# Design review: an antibody Fv against a viral minor tail protein

The target is a minor tail protein from a virus, possibly one domain of the full chain. Minor tail proteins are components of the tails with which many bacteriophages engage their hosts.

Target sequence: MALDVMFFENRLNKLAAYANSIGLRLRWMNEPMTLSLRVGIFELGSQEPLAEKTFEWGASSLDVERWVATVCKDYASWN

The site is mostly helical, with Lys53 from a strand and Ser60 from a loop. It mixes charge with grease. Lys14, Lys53, Arg66 and Lys73 are basic, Asp63, Glu65 and Asp74 are acidic, and Leu15, Leu62, Ala69 and Ala76 offer nonpolar surface. Tyr18, Thr70, Ser77 and Trp78 complete the main contact area.

The binder is an antibody Fv, a VH paired with a VL. Residues are numbered sequentially along each chain.

Starting VH and VL: VH: QVQLQQPGAELVKPGASVKLSCKASGYTSTDAFMHWVKQRPGHGLEWIGEIFPDSGDTNYNEKIQKKATLTADKSSSTAFMQLSSLTSEDSAVYYCARDEIQEKDPVWGAGTTVTVSS VL: DILLTQSPAILSVSPGERVSFSCRASQSVDRLLHWYQQRTNGSPRLLIKYVSKSVSGIPSRFSGSGSGTDFTLSINSVESEDIANYYCQQDDSSPLTFGSGTKLEIK

Predicted structure:
């Protein structure tokens, strides 16, 4: 298992703060039935995700963090 | 203004190990990924893996045989890749690339040419 | 793995001509597709990020388009300094992958 839930959540909170600073909201939810983590990125005030992706629990936490960072940077480059 | 310094060449014998360095200079943030990329002559670019130096966390390309171990030294702003059990197939140019979490374009080193020769 | 297939392998054009490079992904990478130039003996150089976003310091003759699985890099008027290999690269999914590359030659 590559994901360390407690340490991983601290780093996701840092990325969430960056997302908020550019008008985005980061959300995530563990899905134990499928052994996965669903991650969504939303424009503030929207209920539909700008982007979302599901990661298996065996994935590296860096895969999640890099994907979030890349989507946020894409959005920031246009706004 | 960030630059990545890599040694130009390493000559090593089959079966040995080599530790490649990638030193970041200029204004640097701890919020960056350091990537390593292999390029063999006549082949394209192959992603080896990444390290987040602030935490030491690593992520490797699971689709290739693991040859690399990534480490970092925050105090010297240097990332390292150790390649073990070298064969002729490990002869290549190895690039490091730095990608910050926030609004900067990635920076690439000039590459280290590793030659594995008896 | 997301396979990025570039076609053709070699483009041979005259100076001043428009040229286009094709990159096809084996599955959607959304907009997380980037283009690199690599000259002989040089490091990869980022040309276009997020499909079509310009990069500081890159000549305006370079542009990008596409989405999902089909992407194009264009040079609207090729110059002799553009002789290089061109690679697409995705960072949507691990492992990060590069395309097979297209070599640009000037007649």
């Amino acid at each position: 298992m590559a994901l360390d839930v407690m340490f991983f959540e601290n780093r996701l909170n840092k990325l969430a703060a960056y997302a908020n600073s550019i008008g985005l909201r980061l959300r995530w939810m563990n899905e134990p039935m499928t052994l996965s983590l669903r991650v969504g990125i939303f424009e503030l005030g929207s209920q539909e995700p700008l982007a979302e992706k599901t990661f298996e629990w065996g994935a590296s936490s860096l895969d999640v963090e890099r994907w979030v960072a890349t989507v946020c940077k894409d959005y920031a480059s246009w706004n | 203004q960030v630059q990545l310094q890599q040694p130009g060449a390493e000559l090593v014998k089959p079966g040995a190990s080599v530790k490649l360095s990638c030193k970041a200079s200029g204004y640097t943030s701890t919020d960056a990924f350091m990537h390593w990329v292999k390029q063999r002559p006549g082949h394209g670019l192959e992603w080896i893996g990444e390290i987040f130096p602030d935490s030491g966390d690593t992520n490797y390309n699971e689709k290739i045989q693991k040859k690399a171990t990534l480490t970092a030294d925050k105090s010297s702003s240097t990332a390292f890749m150790q390649l073990s059990s070298l064969t002729s197939e490990d002869s290549a140019v190895y690039y490091c690339a730095r990608d910050e979490i926030q609004e900067k374009d990635p920076v690439w080193g000039a590459g280290t040419t590793v030659t594995v020769s008896s | 793995d997301i396979l990025l297939t570039q076609s053709p392998a070699i483009l041979s054009v005259s100076p001043g001509e428009r040229v286009s490079f094709s990159c096809r992904a084996s599955q959607s990478v959304d907009r997380l597709l980037h283009w690199y130039q690599q000259r002989t003996n040089g490091s990869p150089r980022l040309l276009i990020k997020y499909v079509s976003k310009s990069v500081s310091g890159i000549p305006s003759r370079f542009s990008g388009s596409g989405s999902g699985t089909d992407f194009t890099l264009s040079i609207n008027s090729v110059e002799s300094e553009d002789i290089a290999n061109y690679y697409c690269q995705q960072d949507d999914s691990s492992p990060l992958t590069f395309g097979s590359g297209t070599k640009l030659e000037i007649k």

In the starting model, VH Phe33, Glu50, Phe52 and Asn59 gathered around the target's Leu62, while VH Asp99 paired with Lys73. VL Tyr50 and Leu32 covered Thr70, and VL Asp92 formed a salt bridge with Lys53. Every structure here is a model and every verdict on binding was computed from such models; nothing was tested at the bench.

Each design below applied its changes to the template, meaning the best design so far.

## 1. VH p.Asn59Tyr / VL p.Ser52Arg

VH Asn59, in CDR-H2, lay against the target's Ser60 and Leu62 and hydrogen-bonded to Asp63. VL Ser52, in CDR-L2, made only slight contact with Trp78. The two changes brought in a large aromatic ring and a long positive charge.

The predicted effect was strongly negative, and the template stayed as it was. Neither new side chain could be placed reliably, so the model shows no replacement contacts. Tyrosine's bulk in a spot that had held a small polar residue is a plausible cause, but arginine came with it and the two cannot be separated.

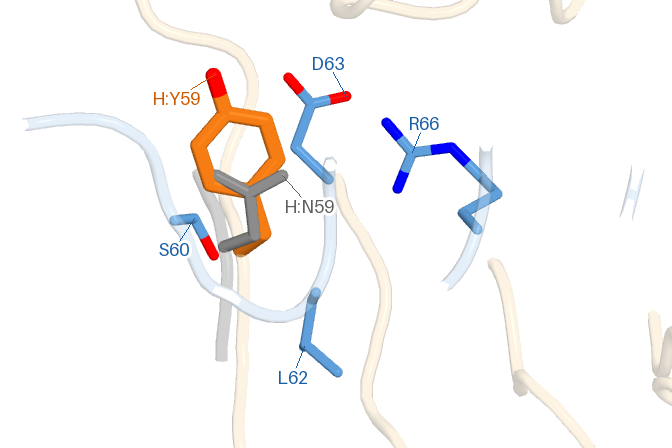
Close-up of VH p.Asn59Tyr, with the old side chain in gray, the new one in orange, and target residues Ser60, Leu62, Asp63 and Arg66 in blue. These views use one predicted model apiece and draw its polar contacts as dashes; the text counts only contacts that most of the models share.

## 2. VH p.Ile101Leu / VL p.Tyr50Asn

VH Ile101, in CDR-H3, skimmed the target's Leu15, Tyr18, Ala69 and Lys73. VL Tyr50, in CDR-L2, spread over Thr70, Lys73 and Asp74. This design exchanged one greasy side chain for another and an aromatic ring for a small amide.

By the score it was inferior, and the template was kept. Leu101 settled against Leu15, but Asn50 reached only Asp74, and VH Glu103 lost its contact with Ala76. The likeliest reason is that asparagine is too small to cover what the ring had covered.

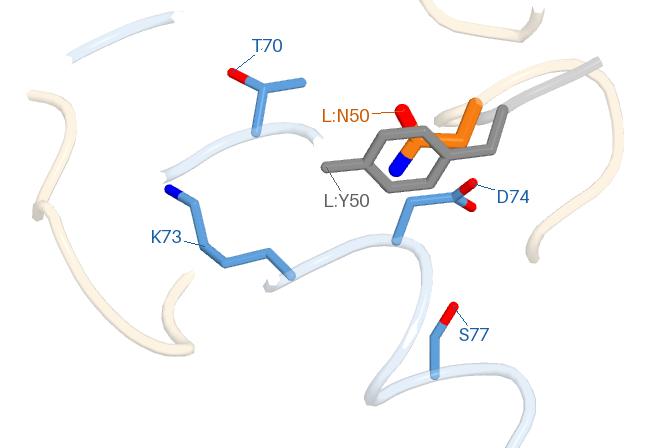
Close-up of VL p.Tyr50Asn beside target residues Thr70, Lys73, Asp74 and Ser77.

## 3. VH p.Gln102Asn / VL p.Asp91Arg

VH Gln102, in CDR-H3, rested on the target's Tyr18. VL Asp91, in CDR-L3, hydrogen-bonded to Thr70. One change shortened an amide; the other reversed a charge.

The predicted effect was neutral, so the template did not change. Asn102 made only light contact with Tyr18 and Lys73, and Arg91 did little more with Arg66 and Thr70. Both positions lost contact at no visible cost, which the model does not explain.

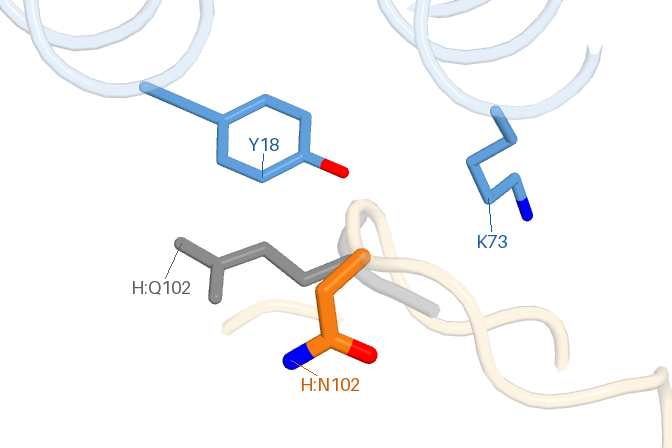
Close-up of VH p.Gln102Asn near target residues Tyr18 and Lys73.

## 4. VH p.His35Asn / VL p.Asp91Ile

VH His35, in CDR-H1, touched the target's Arg66 only in passing. VL Asp91 again began with its hydrogen bond to Thr70, this time giving way to a branched, nonpolar side chain.

This design scored level with the template, which was retained. Asn35 had no steady contact, while Ile91 lay against Thr70. Nearby, the backbone of VL Asp92 gained a hydrogen bond to Lys53 and VL Ser94 gained one to Arg66, but VH Glu50 no longer packed against Arg66. These gains and losses may simply have offset one another.

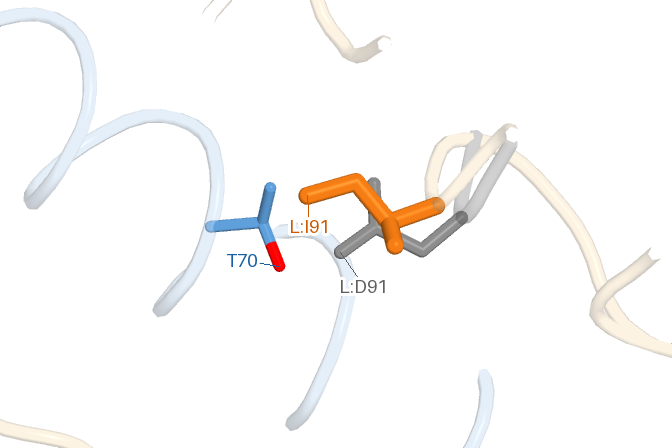
Close-up of VL p.Asp91Ile against target residue Thr70.

## 5. VL p.Tyr50Phe/p.Asp91His

Both changes fell in VL. Tyr50 covered the target's Thr70, Lys73 and Asp74, and phenylalanine differs from it only by lacking the hydroxyl. Asp91, hydrogen-bonded to Thr70, became histidine.

The pair was predicted to boost binding, and both changes were carried forward into a new template. Phe50 kept all three of the tyrosine's contacts. His91 kept the hydrogen bond to Thr70 and also packed against Thr70 and Arg66. The broader contact of the histidine ring may have helped, though the design does not show which change mattered.

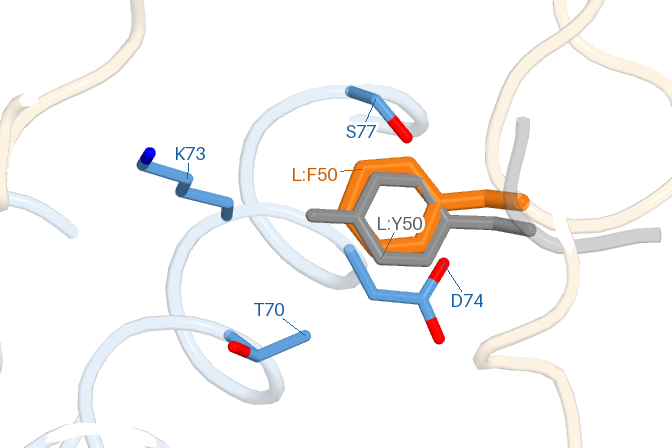
Close-up of VL p.Tyr50Phe over target residues Thr70, Lys73, Asp74 and Ser77.

## 6. VH p.Asp57Ser / VL p.Asp92Leu

VH Asp57, in CDR-H2, formed a salt bridge with the target's Arg11 and touched Leu62, but also sat near the acidic Glu65. VL Asp92, in CDR-L3, formed a salt bridge with Lys53. Both changes removed a negative charge.

The design was predicted to diminish binding, and neither change was kept. Ser57 held on to Leu62 but lost Arg11. Leu92 only brushed Lys53, Arg66 and Trp67, and VL Ser93 lost its hydrogen bond to Lys53. A probable factor is that leucine cannot offer Lys53 an opposite charge, although the serine may have contributed too.

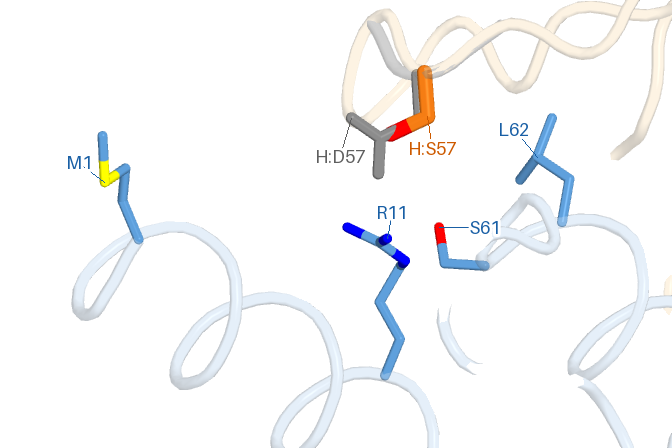
Close-up of VH p.Asp57Ser near target residues Met1, Arg11, Ser61 and Leu62.

## 7. VH p.Asp57Gln / VL p.His91Gln

VH Asp57 still had its salt bridge with the target's Arg11, its contact with Leu62 and its acidic neighbor Glu65. VL His91 packed against Arg66 and Thr70 and hydrogen-bonded to the latter. Each position now received glutamine.

By the score this design was superior, and both changes joined the template. Gln57 gave up the salt bridge but lay across Phe7 and Leu62. Gln91 kept only its packing against Thr70, while the backbone of VH Lys104 gained a hydrogen bond to Lys73. One reading is that glutamine at 57 is neutral yet long enough to cover more nonpolar surface than serine did; the share due to Gln91 is unknown.

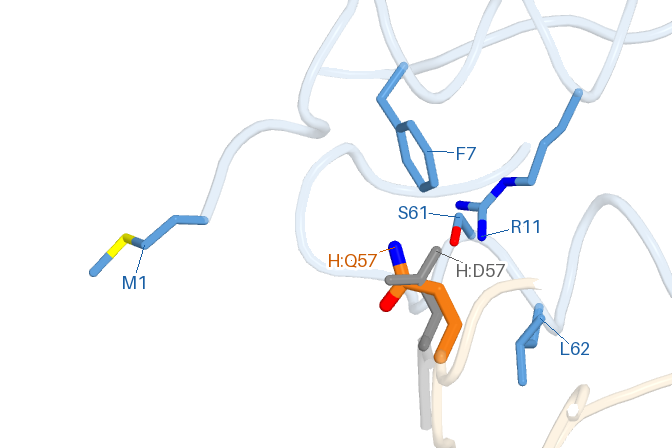
Close-up of VH p.Asp57Gln with target residues Met1, Phe7, Arg11, Ser61 and Leu62.

## 8. VL p.Asp92Glu/p.Ser94Gly

These two changes sat close together in CDR-L3. Asp92 formed its salt bridge with the target's Lys53, and Ser94 hydrogen-bonded to Asp63. The first change lengthened an acid; the second removed a side chain.

No real difference was predicted, and the template stood. Glu92 preserved the salt bridge and added a hydrogen bond to Trp67, along with one from its backbone to Lys53. Gly94 was left with faint contact to Asp63 and Arg66. Keeping the negative charge opposite Lys53 probably helped to hold the score level.

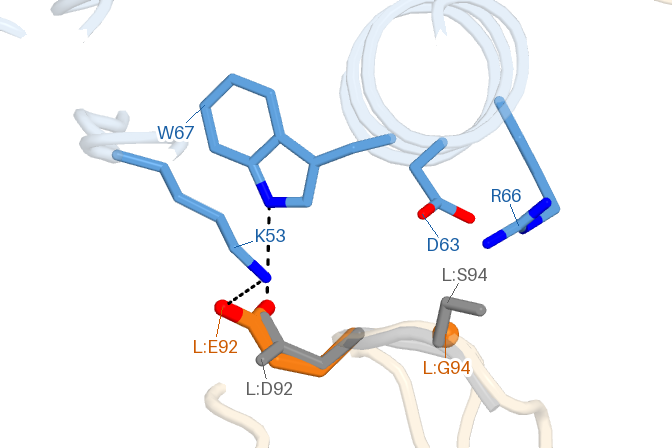
Close-up of VL p.Asp92Glu/p.Ser94Gly with target residues Lys53, Asp63, Arg66 and Trp67.

## 9. VH p.Ile51Gly/p.Ile101Gln

VH Ile51, in CDR-H2, had no steady contact with the target. VH Ile101, in CDR-H3, now lay against Leu15 and Ala69. One change stripped a side chain away, and the other made a greasy one polar.

The score barely distinguished this design from the template, which was kept. Gly51 came lightly against Leu62. Gln101 kept Ala69 and exchanged Leu15 for a hydrogen bond to Arg11. VH Asp31 formed a salt bridge with Lys14, while VH Glu103 lost Ala76. At 101, a new polar contact may have made up for the lost nonpolar one.

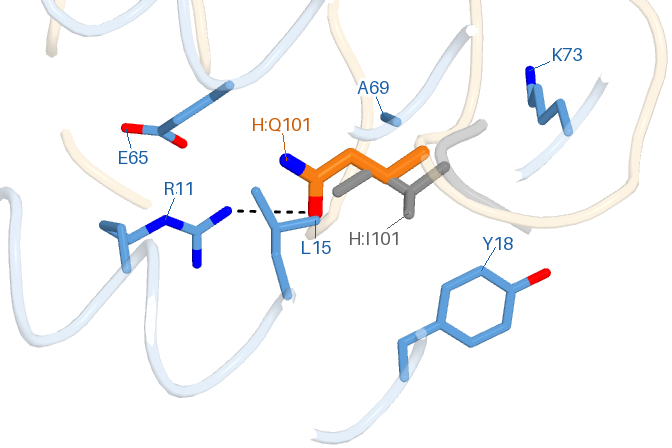
Close-up of VH p.Ile101Gln among target residues Arg11, Leu15, Tyr18, Glu65, Ala69 and Lys73.

## 10. VL p.Phe50Leu/p.Asp92Glu

VL Phe50 covered the target's Thr70, Lys73 and Asp74, and VL Asp92 held Lys53. Here the aromatic ring became a smaller, nonaromatic side chain, and the acid was lengthened as in design 8.

The predicted effect was negative and large, so the template was left alone. Neither residue could be placed with confidence. Because p.Asp92Glu had been neutral alongside p.Ser94Gly, suspicion falls on the loss of the ring at 50, though this pairing does not prove it.

## 11. VH p.Glu100Asp / VL p.Ser94Asp

VH Glu100, in CDR-H3, hydrogen-bonded to the target's Lys73 through its backbone. VL Ser94 hydrogen-bonded to Asp63. The changes shortened one acid and introduced another.

This design was inferior by the score and was not adopted. Asp100 kept the backbone bond. Asp94 gained a salt bridge with Arg66 but lay against the like-charged Asp63, and VH Asn59 lost its hydrogen bond to that same residue. Repulsion between the two acids is a reasonable explanation, with the contribution of Asp100 unresolved.

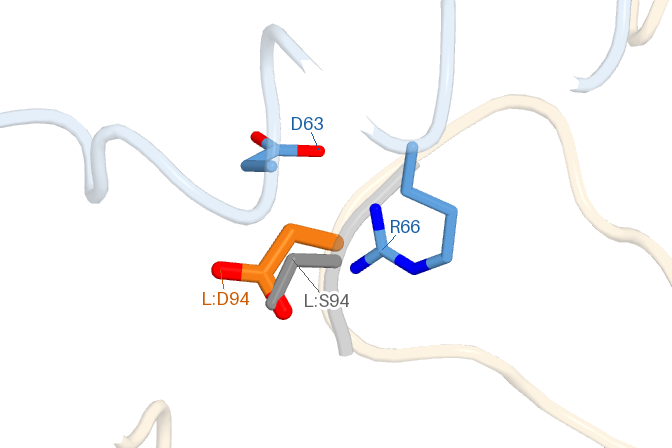
Close-up of VL p.Ser94Asp between target residues Asp63 and Arg66.

## 12. VH p.Asn59Leu / VL p.Lys53Leu

VH Asn59 packed against the target's Ser60 and Leu62 and hydrogen-bonded to Asp63. VL Lys53, in CDR-L2, lay on Ser77 and hydrogen-bonded to its backbone. Both polar side chains became leucine.

The two designs came out about even, and the template was unchanged. Leu59 lay against Ser60, Leu62 and Asp63, while Leu53 moved onto Trp78. VH Gln57 gained a hydrogen bond to Arg11, but VL Ser94 lost its bond to Asp63. New nonpolar contact may have compensated for the lost hydrogen bonds.

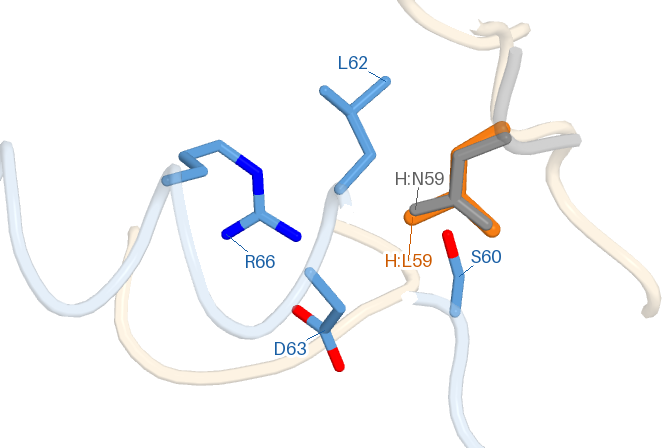
Close-up of VH p.Asn59Leu beside target residues Ser60, Leu62, Asp63 and Arg66.

## 13. VH p.Phe33Met / VL p.Asp92Ser

VH Phe33, in CDR-H1, packed against the target's Leu62, Glu65 and Arg66. VL Asp92 formed its salt bridge with Lys53. The changes replaced a ring with a flexible chain and an acid with a small neutral residue.

A large loss was predicted, and the template was retained. Met33 kept Leu62 and Arg66 but not Glu65. Ser92 had only weak contact with Lys53 and Trp67. In CDR-H3, Ile101 lost Leu15 and the backbone of Lys104 lost Lys73. Losing the charge opposite Lys53 probably hurt, as it may have in design 6, but methionine could share the blame.

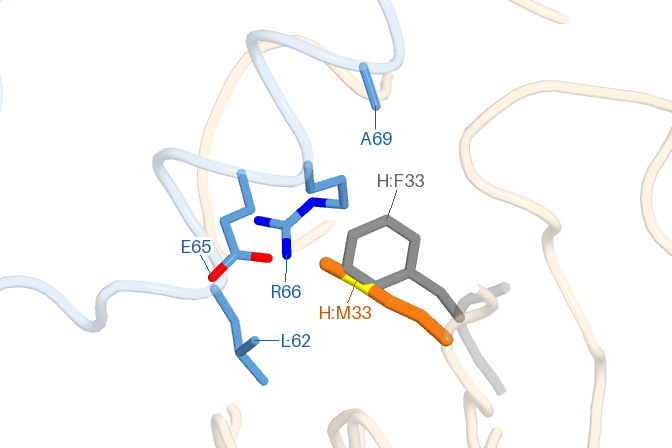
Close-up of VH p.Phe33Met with target residues Leu62, Glu65, Arg66 and Ala69.

## 14. VH p.Glu50His / VL p.Phe50Lys

VH Glu50, in CDR-H2, formed a salt bridge with the target's Arg66 and packed against it and Leu62, despite lying near Asp63. VL Phe50 covered Thr70, Lys73 and Asp74. One change removed an acid, and the other put a positive charge where a ring had been.

Binding was predicted to fall sharply, and neither change was carried forward. No dependable placement emerged for either residue. Histidine cannot replace glutamate's negative charge opposite Arg66, and lysine would sit near the like-charged Lys73; either mismatch could be responsible.

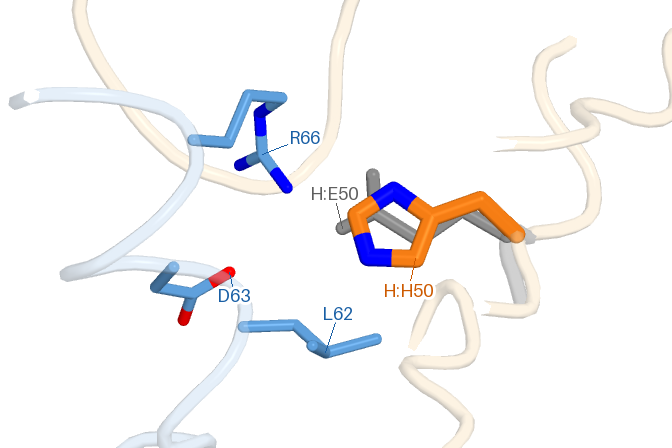
Close-up of VH p.Glu50His, laid onto the template's pose, with target residues Leu62, Asp63 and Arg66.

## 15. VH p.Glu103Met / VL p.Asp92Glu

VH Glu103, in CDR-H3, lay against the target's Ala76. VL Asp92 formed its salt bridge with Lys53. An acid became a nonpolar chain in VH, while the VL acid was lengthened once more.

The predicted effect was negative, and the template remained. Met103 left Ala76 for slight contact with Tyr18 and Lys73, and the backbone of VH Lys104 lost its bond to Lys73. Glu92 kept its salt bridge. The lost contact at Ala76 may matter, but design 9 lost it without penalty, so the explanation is incomplete.

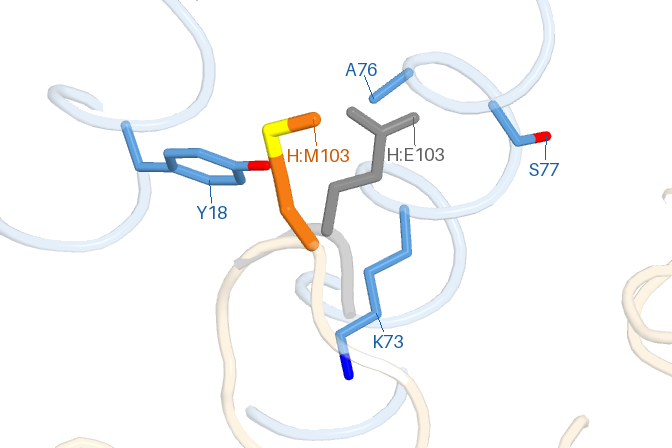
Close-up of VH p.Glu103Met near target residues Tyr18, Lys73, Ala76 and Ser77.

## 16. VH p.Lys104His / VL p.Leu32Ile

VH Lys104, in CDR-H3, hydrogen-bonded to the target's Lys73 through its backbone. VL Leu32, in CDR-L1, packed against Thr70. The second change merely moved the branch point of a nonpolar side chain.

This design was far inferior by the score, and the template was kept. Yet His104 retained the backbone bond and Ile32 still lay on Thr70; the one listed loss was VL Gln91's contact with Thr70. These contacts do not account for so large a drop.

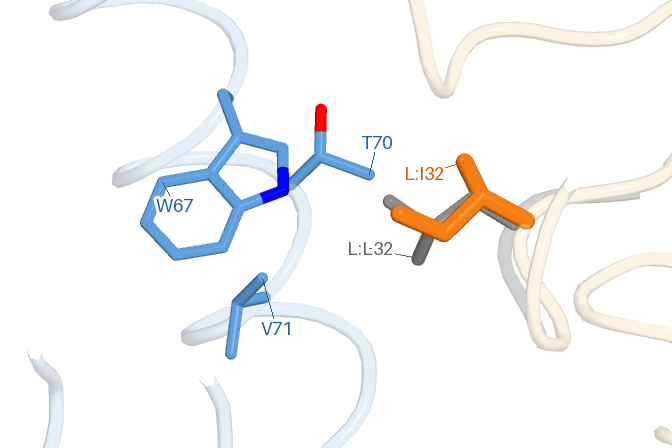
Close-up of VL p.Leu32Ile with target residues Trp67, Thr70 and Val71.

## 17. VH p.Glu103Asp / VL p.Gln91Asp

VH Glu103 packed against the target's Ala76, and VL Gln91 against Thr70. The first change shortened an acid; the second restored the aspartate of the starting design.

Binding was predicted to weaken, and the template was not replaced. Asp103 made slight contact with Tyr18 and Lys73 instead of Ala76, and Asp91 touched Arg66 and Thr70 only lightly. The backbone bond from VH Lys104 to Lys73 was lost as well. Aspartate may be too short to do glutamate's job at 103, but the change at 91 clouds the reading.

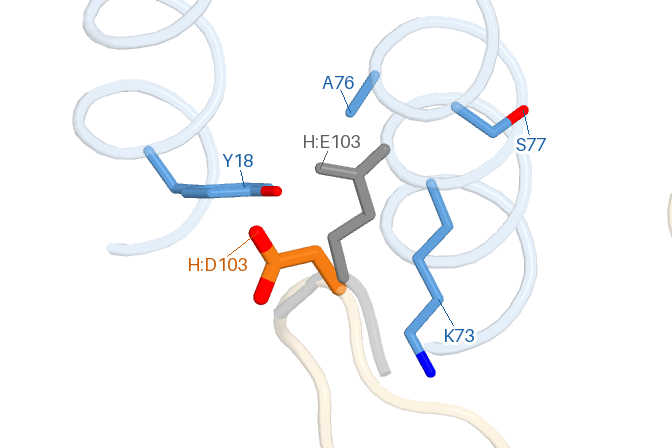
Close-up of VH p.Glu103Asp near target residues Tyr18, Lys73, Ala76 and Ser77.

## 18. VH p.Asn59Tyr / VL p.Ser93Gln

VH Asn59 held the target's Ser60, Leu62 and Asp63, as before. VL Ser93, in CDR-L3, hydrogen-bonded to Lys53. Tyrosine returned to VH 59, now with a longer amide at VL 93.

The predicted effect was again strongly negative, and the template stayed in place. Tyr59 lay against Ser60 and Asp63 but lost Leu62, as did VH Gln57. Gln93 made only faint contact with Lys53. Tyrosine's size probably disturbed the packing around Leu62, which the smaller leucine of design 12 had preserved.

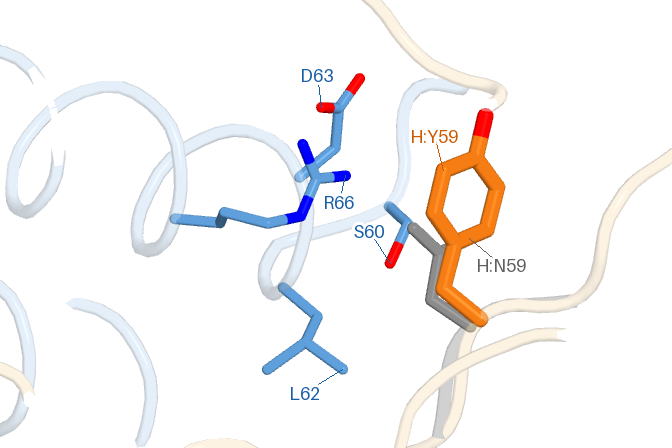
Close-up of VH p.Asn59Tyr with target residues Ser60, Leu62, Asp63 and Arg66.

## The best design

The best design was number 7, which carries VH p.Asp57Gln and VL p.Tyr50Phe/p.Asp91Gln relative to the start. It was predicted to be far superior to the starting design, with moderate confidence in its modelled interface.

Final VH and VL: VH: QVQLQQPGAELVKPGASVKLSCKASGYTSTDAFMHWVKQRPGHGLEWIGEIFPDSGQTNYNEKIQKKATLTADKSSSTAFMQLSSLTSEDSAVYYCARDEIQEKDPVWGAGTTVTVSS VL: DILLTQSPAILSVSPGERVSFSCRASQSVDRLLHWYQQRTNGSPRLLIKFVSKSVSGIPSRFSGSGSGTDFTLSINSVESEDIANYYCQQQDSSPLTFGSGTKLEIK

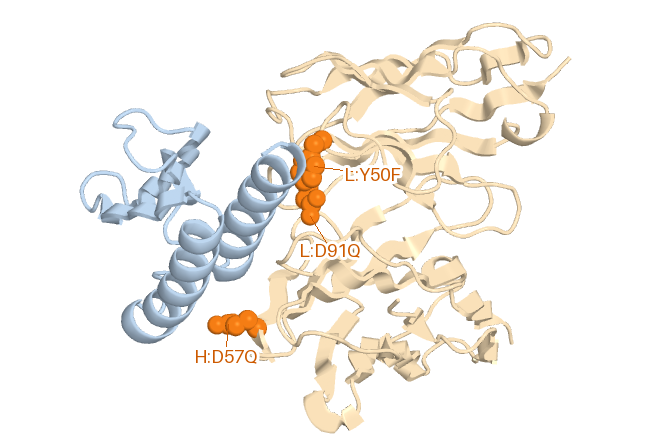
The whole final complex, with the target in pale blue, the binder in pale orange, and the side chains that differ from the start as orange spheres.

## What this target wants from a binder

The predictions favor a nonpolar and aromatic cluster around the target's Leu62. VH Phe33 and Phe52 supply it, and Gln57 extends it to Phe7. Phe33 is worth keeping, although its only replacement was tested together with a damaging partner. Phe52 was never varied. At VH 59, asparagine and leucine were both acceptable, while tyrosine fell far behind with two different partners, so bulk there is best avoided.

Around that cluster, the basic residues want acids. VL 92 should carry a negative charge facing Lys53: the designs with leucine or serine there lost ground, while glutamate was tolerated in one pairing. VH Glu50 plays the matching role opposite Arg66. Acid should not be added everywhere, however, since the design placing aspartate at VL 94, beside Asp63, did worse, while glycine there was tolerated.

VL 50 favors an aromatic ring over Thr70, Lys73 and Asp74. Designs with asparagine, leucine or lysine there all lost ground, each with a second change present. VL 91 is more forgiving, and glutamine is the present choice. In CDR-H3, VH Glu103 is best left alone, since both replacements came with losses, whereas VH 101 accepted glutamine. VH Lys104 and VL Leu32 also deserve caution: changing them together was costly for reasons the contacts do not reveal, and testing each alone would be informative.